# Case Study: An Antibody Fv Against a Bacterial DUF1540 Domain-Containing Protein

The target was a DUF1540 domain-containing protein from Bacteria, and the binder was an antibody Fv, a VH paired with a VL. Every structure and every verdict on binding given here was computed; none was measured in a laboratory.

Target: MKFTIEMPDVSACGVERCAYNVHGACHAKAITVGDGVHPGCDTFTMSIRHTDGEVQAAGVGACKVAVCKYNHDLECDARSIEVDVDEEKDEATCVTFELE

Starting Fv: VH: DVQLQESGPSLVKPSQTLSLTCSVTGDSLYYGLWSWIRKFPGNRLEYMGYVLYTGKTYYNPSLKSRISITRDTSKNQYYLDLNSVTTEDTATYYCANSSNMYWGQGTLVTVSA VL: DIVLTQSPATLSVTPGNSVSLSCRASQSIGSLLHWYQQKSHESPRLLIKYASTLLSGIPSRFSGSGSGTDFTLSINSVETEDFGMYFCQQTYQRPRTFGGGTKLEIK

The predicted pose of the binder on its target:
Amino acid sequence: MKFTIEMPDVSACGVERCAYNVHGACHAKAITVGDGVHPGCDTFTMSIRHTDGEVQAAGVGACKVAVCKYNHDLECDARSIEVDVDEEKDEATCVTFELE
Amino acid sequence: DVQLQESGPSLVKPSQTLSLTCSVTGDSLYYGLWSWIRKFPGNRLEYMGYVLYTGKTYYNPSLKSRISITRDTSKNQYYLDLNSVTTEDTATYYCANSSNMYWGQGTLVTVSA
Amino acid sequence: DIVLTQSPATLSVTPGNSVSLSCRASQSIGSLLHWYQQKSHESPRLLIKYASTLLSGIPSRFSGSGSGTDFTLSINSVETEDFGMYFCQQTYQRPRTFGGGTKLEIK
């Protein structure tokens, strides 16, 4: 018996300092987006350890950004998202975010 | 099975725009960062920037507003435009897939009158 | 920009001997340091990611060590196919930067 959880994936991440980032791919199992209204990657972390493994795409497990066009009941319904550095805030951000 | 291949003119005059194409086969542009890197005479490597599938870009500040990286998802290609070139832009230009670190074979572009 | 200083610039070695290549960063970069090999007439190839993790398919005679500012690529019992250029790269801070390279050549 196989359980699948439908989640959008993270198709790319430009935040290379993140411990889950392996050459532009997110190797976390799933990420959380948002801390209030800002669409930051809440799973971002720095560590002397770094994930390693086969190429895979992280899922978007939760999105707290209720004002996002793709947010339905605190879940993302985009096909996929991209994460990159927000130039103004210098932080990991879902760049797929759109205001309703 | 992933291959990247650069194409474009090998000679460009100063003040013109250097334009290159990277053709990608064996994988889609959907995942990862799609980069341009150049190697100057004397073996100095410079990371120029990348484009994401949706068109979001990052550019090395040293290139300021001279650089543009774009893509065409229907052709599975991405592009480099470097404006206002000088002889100091003479280099071998590589495209590279950062998720698997595949590189194209490289193309030498010479800038001279 | 973070400067990576590789030394020596050229390293001559007889096949079968072991060598170490140095990469020193101008500030701490944790373990976000990667090693590439570039043979004559070829594109660069990623050997080691994150200071010490060998990529699949890279011979076990290659190893990487270090963290912070000082990093080493070691080749145990150099083989003739190992000659070429070796570059380090950091991805800690934008822009990503490369070292100046070490040429490994036959003695």

Residues are numbered sequentially along each chain, not by an antibody numbering scheme.

The site posed a problem of charge and shape. It was built mostly from loops, with a short strand contributing Asp84 and Val85. Acids were scattered across it: Asp9, Glu16, Asp52, Asp84, Glu82 and Glu87. Among them lay basic or ionizable residues (Arg17, His23 and His50), two glycines (Gly14 and Gly24) that offered little but backbone, and a few small hydrophobic patches such as Val22, Val85 and Val95. A binder therefore had to answer negative charge, satisfy exposed backbone groups and still find something to pack against.

In the starting model, the VH approached Asp84 with Tyr50 and Lys56, and Glu82 with Leu52 and Thr54. VH Tyr30, Tyr31 and Gly32 met the loop around Asp9 and Ser11. The VL placed Arg94 against Gly14, Asp84 and Val85, Arg96 against Glu16, and Lys49 and Tyr50 near Asp52, Asn21 and His50. Each candidate below was compared with the parent sequence, meaning the best design up to that point.

1. The first candidate changed VL tyrosine 50 to valine, in CDR-L2. Its predicted binding was about level with the parent sequence, which was kept. The tyrosine side chain had hydrogen-bonded to the backbone of target Asn21 and rested on His50. Valine, with no polar group, kept only the His50 contact. Elsewhere, VL His34 gained packing on His23, while VL Arg96 lost its packing on Glu16. The lost hydrogen bond apparently counted for little in the prediction.

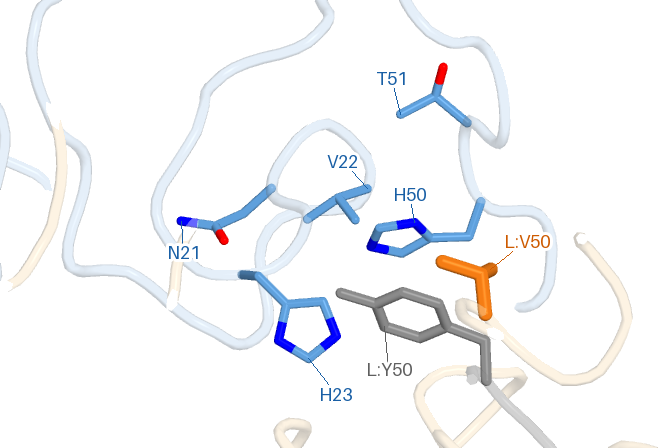
VL tyrosine 50 to valine, with target residues Asn21, Val22, His23, His50 and Thr51; the old side chain is gray, the new one orange and the target blue. Dashes in these pictures mark polar contacts in a single prediction; the description keeps to bonds found in a majority of the models.

2. Next came VL arginine 94 to alanine, in CDR-L3. This was a much poorer predicted binder, and the parent sequence stood. Arginine had done three jobs at once: a hydrogen bond to the backbone of Gly14, a salt bridge with Asp84, and packing against Val85. Alanine is too short and too plain to do any of them. The model of the variant did not settle into a trustworthy arrangement, so its own contacts cannot be read; the likely reason for the fall is the loss of the positive charge facing Asp84.

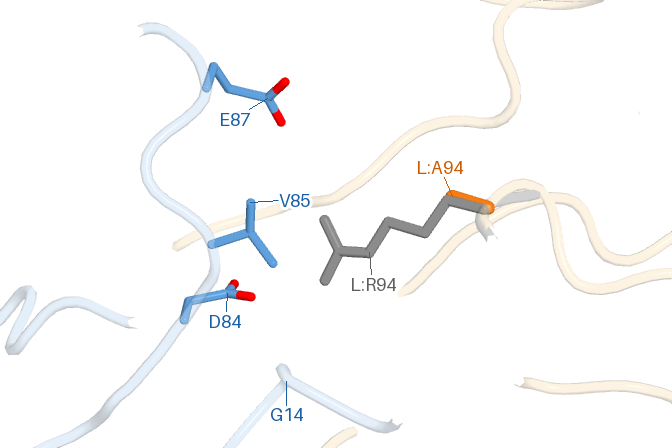
VL arginine 94 to alanine, laid onto the earlier design's pose, with target residues Gly14, Asp84, Val85 and Glu87.

3. At the same position, VL arginine 94 was changed to leucine. Computed binding again went down by a large margin, and the substitution was not carried forward. Leucine restores bulk that alanine lacks and could in principle suit Val85, but it brings no charge for Asp84 and no polar group for Gly14. Here too the predicted complex was too uncertain for its contacts to be compared. Greasy bulk alone seems not to have replaced arginine's polar role.

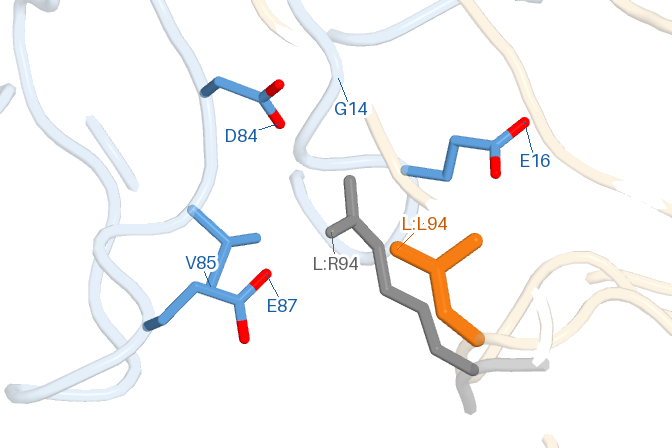
VL arginine 94 to leucine, laid onto the earlier design's pose, with target residues Gly14, Glu16, Asp84, Val85 and Glu87.

4. In CDR-H2, VH lysine 56 was changed to histidine. This candidate was a better predicted binder and became the new parent sequence. Lysine had formed a salt bridge with Asp84. Histidine gave that up for a hydrogen bond to Asp84, and added packing against both Asp84 and Val95. VH Leu52 also came to rest on Ala12. A plausible reading is that the aromatic ring could serve the acid and its hydrophobic neighbor together, where lysine had served only the acid.

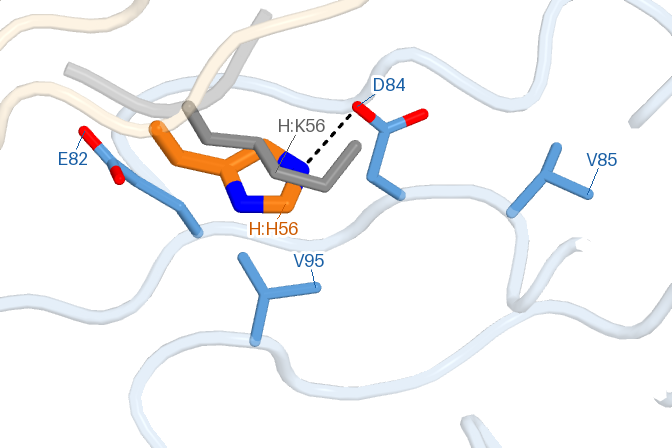
VH lysine 56 to histidine, with target residues Glu82, Asp84, Val85 and Val95.

5. The fifth candidate, built on the histidine 56 parent, took VH serine 99 to phenylalanine, in CDR-H3. Predicted binding was essentially unchanged, so the parent sequence remained. Serine had made a small packing contact with His23. The larger aromatic ring spread over Val22, His23 and Gly24, yet this wider contact brought no computed benefit. The contacts do not show what offset it.

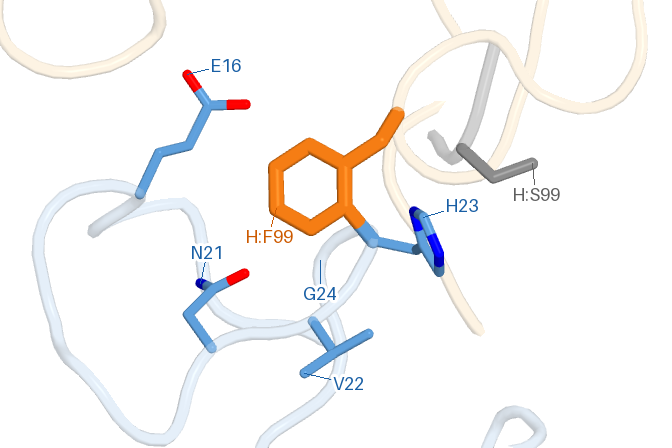
VH serine 99 to phenylalanine, with target residues Glu16, Asn21, Val22, His23 and Gly24.

6. VH glycine 32, in CDR-H1, was changed to isoleucine. The result was a much poorer predicted binder, and the substitution was dropped. Glycine had no side chain to offer; its contribution was a hydrogen bond between its own backbone and that of target Ser11. The variant gave no dependable model of the complex, so the fate of that bond is unknown. Isoleucine's bulk probably did not fit where two backbones had run so close together.

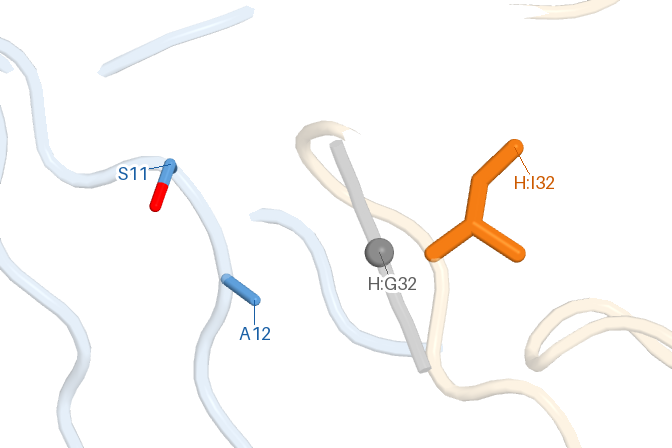
VH glycine 32 to isoleucine, with target residues Ser11 and Ala12.

7. Still in CDR-H2, VH threonine 54 was changed to serine. Computed binding went up, and this substitution was carried forward alongside histidine 56. Threonine had held Glu82 with hydrogen bonds from both its backbone and its side chain, and had also packed against it. Serine kept both hydrogen bonds and lost the packing. Some distance away, VL Tyr50 gained contact with Val22. Serine is simply threonine without a methyl group, so the smaller side chain may have fitted more easily beside Glu82, though the listed contacts do not prove it.

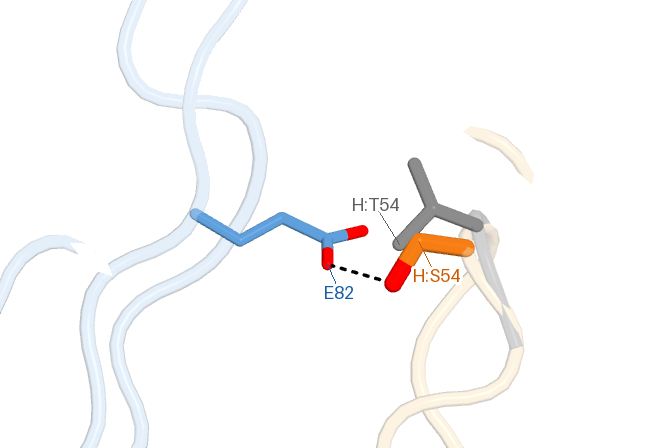
VH threonine 54 to serine, with target residue Glu82.

8. With serine 54 and histidine 56 now in the parent sequence, VL glutamine 93 was changed to arginine, in CDR-L3. The candidate was predicted to bind about as well as its parent, which was retained. Glutamine had made no steady contact with the target. Arginine formed a salt bridge with Asp90 but also sat close to Arg17, which carries the same charge. VH Tyr30 gained a hydrogen bond to Asp9, and VL Tyr50 lost its packing on Val22. Attraction to one residue and repulsion from the other may have roughly cancelled.

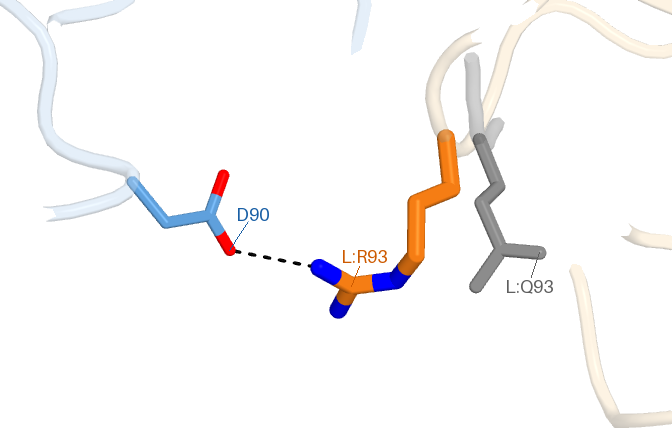
VL glutamine 93 to arginine, with target residue Asp90.

9. VL tyrosine 50 was revisited, this time changed to asparagine. Predicted binding hardly moved, and the parent sequence was kept. In this parent, tyrosine hydrogen-bonded to the backbone of both Asn21 and His23 and packed against Val22, His23 and His50. Asparagine, shorter and without a ring, kept only a marginal contact with His50. VH Tyr31 gained packing on Ala57. So much contact lost at so little computed cost suggests that the tyrosine's contacts were worth less than their number implied.

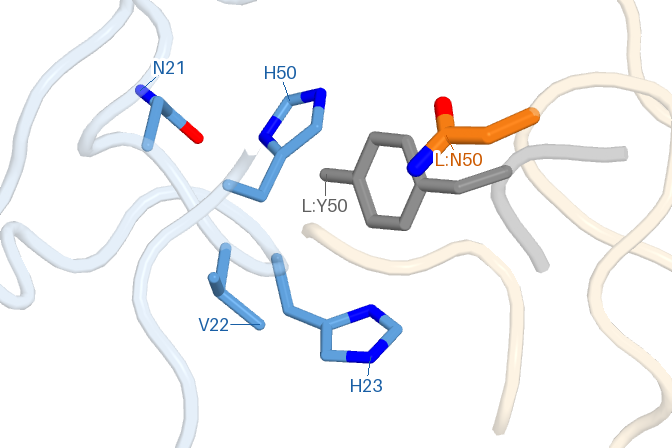
VL tyrosine 50 to asparagine, with target residues Asn21, Val22, His23 and His50.

10. VH serine 99 was also tried as threonine. The two sequences came out about equal in predicted binding, and the parent was not replaced. Serine's packing on His23 dwindled to a slight touch with threonine, while the neighboring VH Met101 took up packing on the same histidine. That exchange may explain why the balance stayed level.

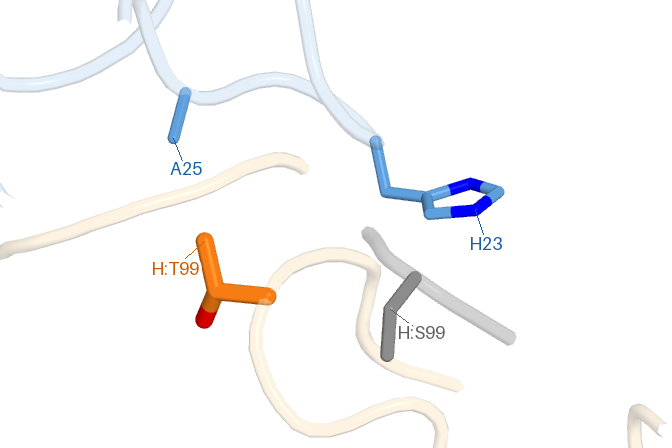
VH serine 99 to threonine, the old binder laid onto the new pose, with target residues His23 and Ala25.

11. VL arginine 94 to leucine was then repeated in the improved parent sequence. It was again a poorer predicted binder, by a plain margin this time rather than a large one, and was set aside. Now the contacts could be read. Arginine's hydrogen bond to the Gly14 backbone and its salt bridge with Asp84 were gone, and leucine only grazed Gly14, Asp84 and Val85. VL Tyr92 gained packing on Arg17, but VH Tyr31 lost packing on Asp9, VL Tyr50 its hydrogen bond to the Asn21 backbone, and VL Arg96 its packing on Glu16. An uncharged side chain facing Asp84 is the simplest explanation.

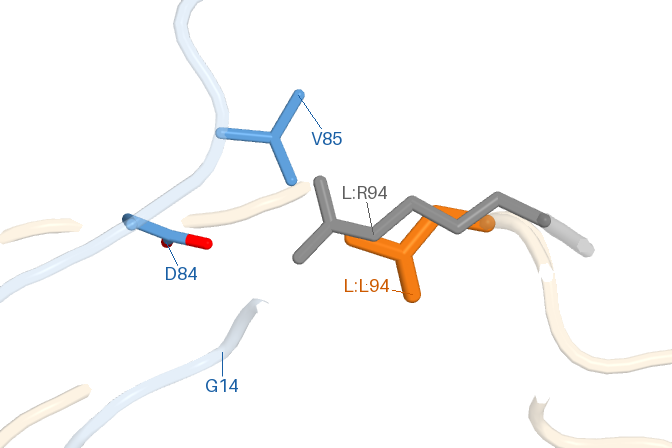
VL arginine 94 to leucine in the later parent, with target residues Gly14, Asp84 and Val85.

12. VH serine 54 was changed to asparagine. Computed binding went down, and serine stayed. The backbone hydrogen bond to Glu82 survived, but the one from the side chain did not; asparagine packed against Glu82 instead. VH Tyr30 gained a hydrogen bond to Asp9, which did not make up the difference. The loss of the side-chain hydrogen bond to the acid probably contributed.

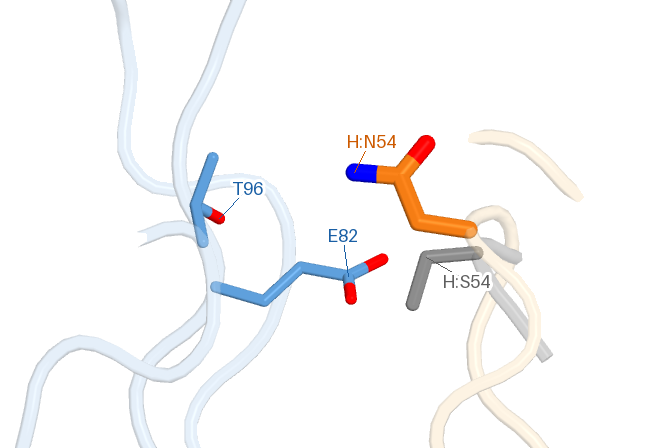
VH serine 54 to asparagine, with target residues Glu82 and Thr96.

13. A longer amide was tried at the same place: VH serine 54 to glutamine. This candidate was about equal to the parent sequence in predicted binding, and was not adopted. Glutamine also gave up the side-chain hydrogen bond to Glu82, but it reached further, hydrogen-bonding to the side chains of Ser80 and Thr96 and to the backbone of Ser80, and packing on Glu82 and Thr96. The backbone bond to Glu82 persisted, and VL Tyr92 gained packing on Arg17. Its new polar partners may have paid for the one it lost.

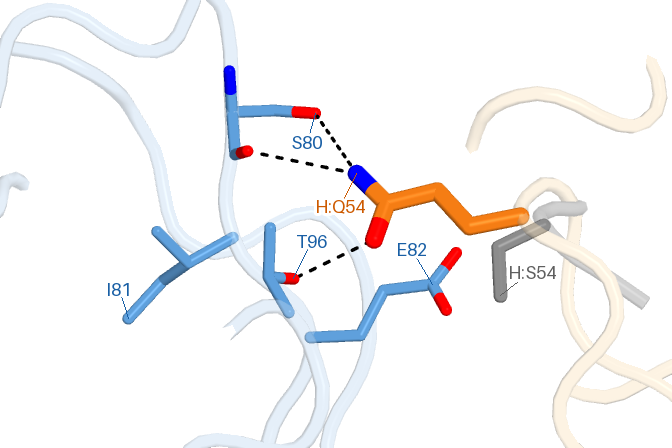
VH serine 54 to glutamine, with target residues Ser80, Ile81, Glu82 and Thr96.

14. VL threonine 53, in CDR-L2, was changed to alanine. No real change in binding was predicted, and the parent sequence stood. Threonine had only brushed Asp52, and alanine made no lasting contact with the target. With so little there to lose, a flat result is unsurprising.

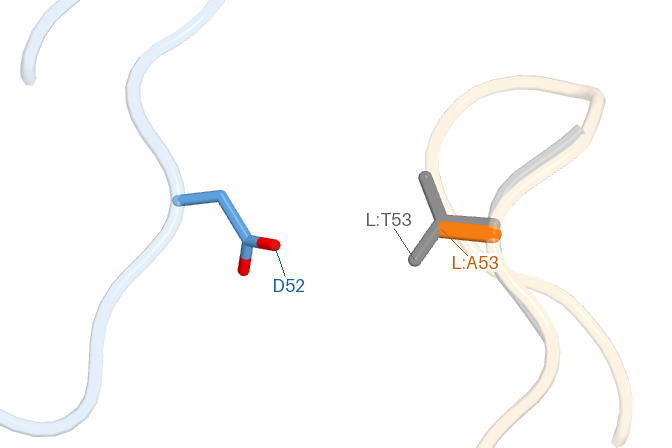
VL threonine 53 to alanine, with target residue Asp52.

15. VL tyrosine 50 was next changed to glutamine. Predicted binding stayed level, and tyrosine was kept. Its hydrogen bonds to the backbone of Asn21 and His23 disappeared, as did its packing on Val22 and His23. Glutamine instead hydrogen-bonded to His50 and packed against it. A polar side chain thus found a different partner, with no computed gain or loss overall.

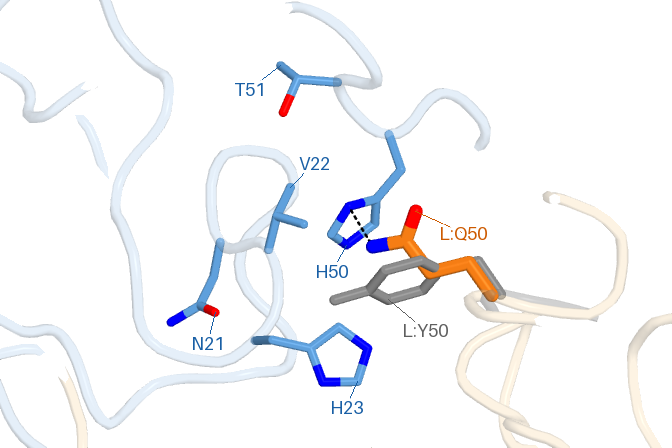
VL tyrosine 50 to glutamine, with target residues Asn21, Val22, His23, His50 and Thr51.

16. VH tyrosine 53, in CDR-H2, was changed to aspartate. This was a much poorer predicted binder and was rejected. Tyrosine's listed contact was a hydrogen bond from its backbone to Glu82, and aspartate kept it, but now held a negative charge close to that acid. Nearby, VH Tyr30 lost its contacts with Ser11 and Ser80, and VH Tyr31 lost packing on Asp9. Gains by VH Tyr31 on Ala57, Ser99 with Glu16 and Met101 on His23 did not compensate. Repulsion between like charges is the likely cause.

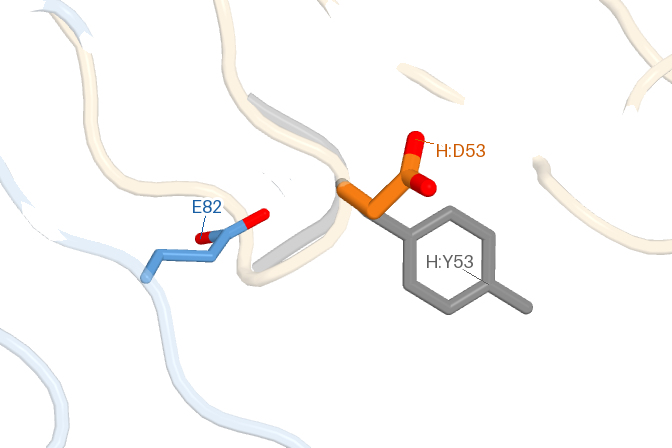
VH tyrosine 53 to aspartate, with target residue Glu82.

17. VL tyrosine 50 was changed to phenylalanine, which keeps the ring and removes the hydroxyl. It was predicted to bind about as well as the parent sequence, which remained in place. The hydrogen bonds to the backbone of Asn21 and His23 were lost, and only packing on His50 was left; VL Lys49 also lost its packing on His23. The hydroxyl, then, does not seem essential to the predicted binding.

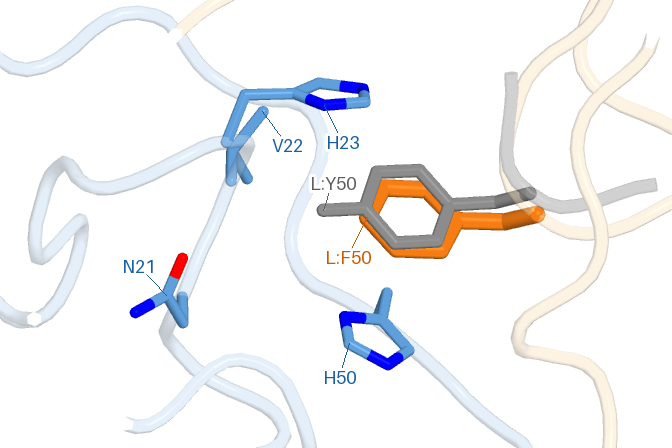
VL tyrosine 50 to phenylalanine, with target residues Asn21, Val22, His23 and His50.

18. VH histidine 56 was changed to methionine. Computed binding went down, and histidine was retained. Methionine kept the packing on Val95 but lost both the hydrogen bond to Asp84 and the packing against it. VH Ser99 also lost its contact with His23. A nonpolar side chain could satisfy the valine but, it seems, not the acid beside it.

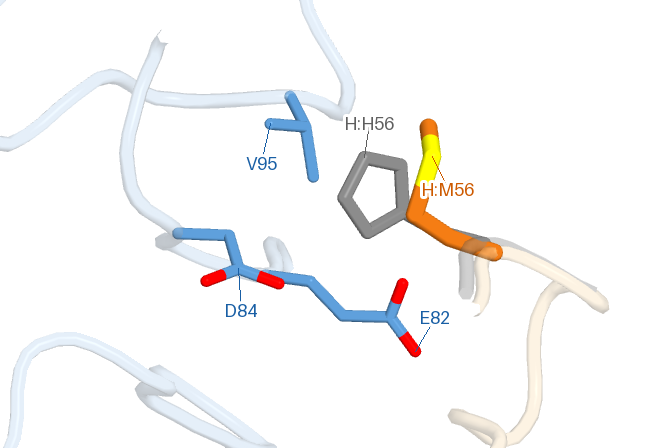
VH histidine 56 to methionine, with target residues Glu82, Asp84 and Val95.

The best design overall was therefore the seventh candidate, which differs from the starting Fv by two VH substitutions: lysine 56 to histidine and threonine 54 to serine. It was a far better predicted binder than the start, although its modelled interface carries only moderate confidence.

Final Fv: VH: DVQLQESGPSLVKPSQTLSLTCSVTGDSLYYGLWSWIRKFPGNRLEYMGYVLYSGHTYYNPSLKSRISITRDTSKNQYYLDLNSVTTEDTATYYCANSSNMYWGQGTLVTVSA VL: DIVLTQSPATLSVTPGNSVSLSCRASQSIGSLLHWYQQKSHESPRLLIKYASTLLSGIPSRFSGSGSGTDFTLSINSVETEDFGMYFCQQTYQRPRTFGGGTKLEIK

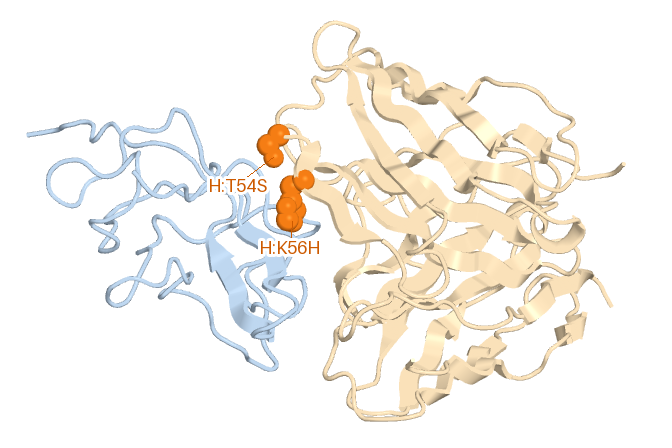
The whole final complex, with the target in pale blue, the binder in pale orange, and the side chains that differ from the start shown as orange spheres.

What this target wants, as far as the predictions go, is a binder that answers its acids precisely. The clearest requirement lies at VL 94, where the predictions favor arginine: it pairs with Asp84 while also reaching Gly14 and Val85. Alanine and leucine were both expected to hurt there, leucine in two different parents.

CDR-H2 carries the other side of the same acidic patch. At VH 56 the predictions favor a side chain that can both hydrogen-bond to Asp84 and pack by Val95. Histidine did both; lysine and methionine each managed only part, and both ranked lower. At VH 54 they favor a small hydroxyl side chain beside Glu82, with serine ahead of threonine. Glutamine was tolerated, perhaps because it found other polar partners, whereas asparagine was not. At VH 53 an added negative charge near Glu82 is best avoided.

VH 32 appears to need glycine's compactness, though isoleucine was the only alternative tried. VL 50 was forgiving: valine, asparagine, glutamine and phenylalanine all came out level with tyrosine, so its many contacts are a poor guide to its importance. VH 99 and VL 53 were similarly tolerant of the few changes made there, and a new salt bridge from VL 93 brought no predicted gain. Other contacts, such as VL Arg96 with Glu16, VL Lys49 with Asp52 and VH Tyr50 with Asp84, fit the same pattern of answering acids, but they were never altered, so their weight remains untested.

The broader lesson is that contact counts mislead. The predictions favor matching each acid with a suitable partner, keeping tight places small, and keeping negative charge away from Glu82, over simply covering more surface.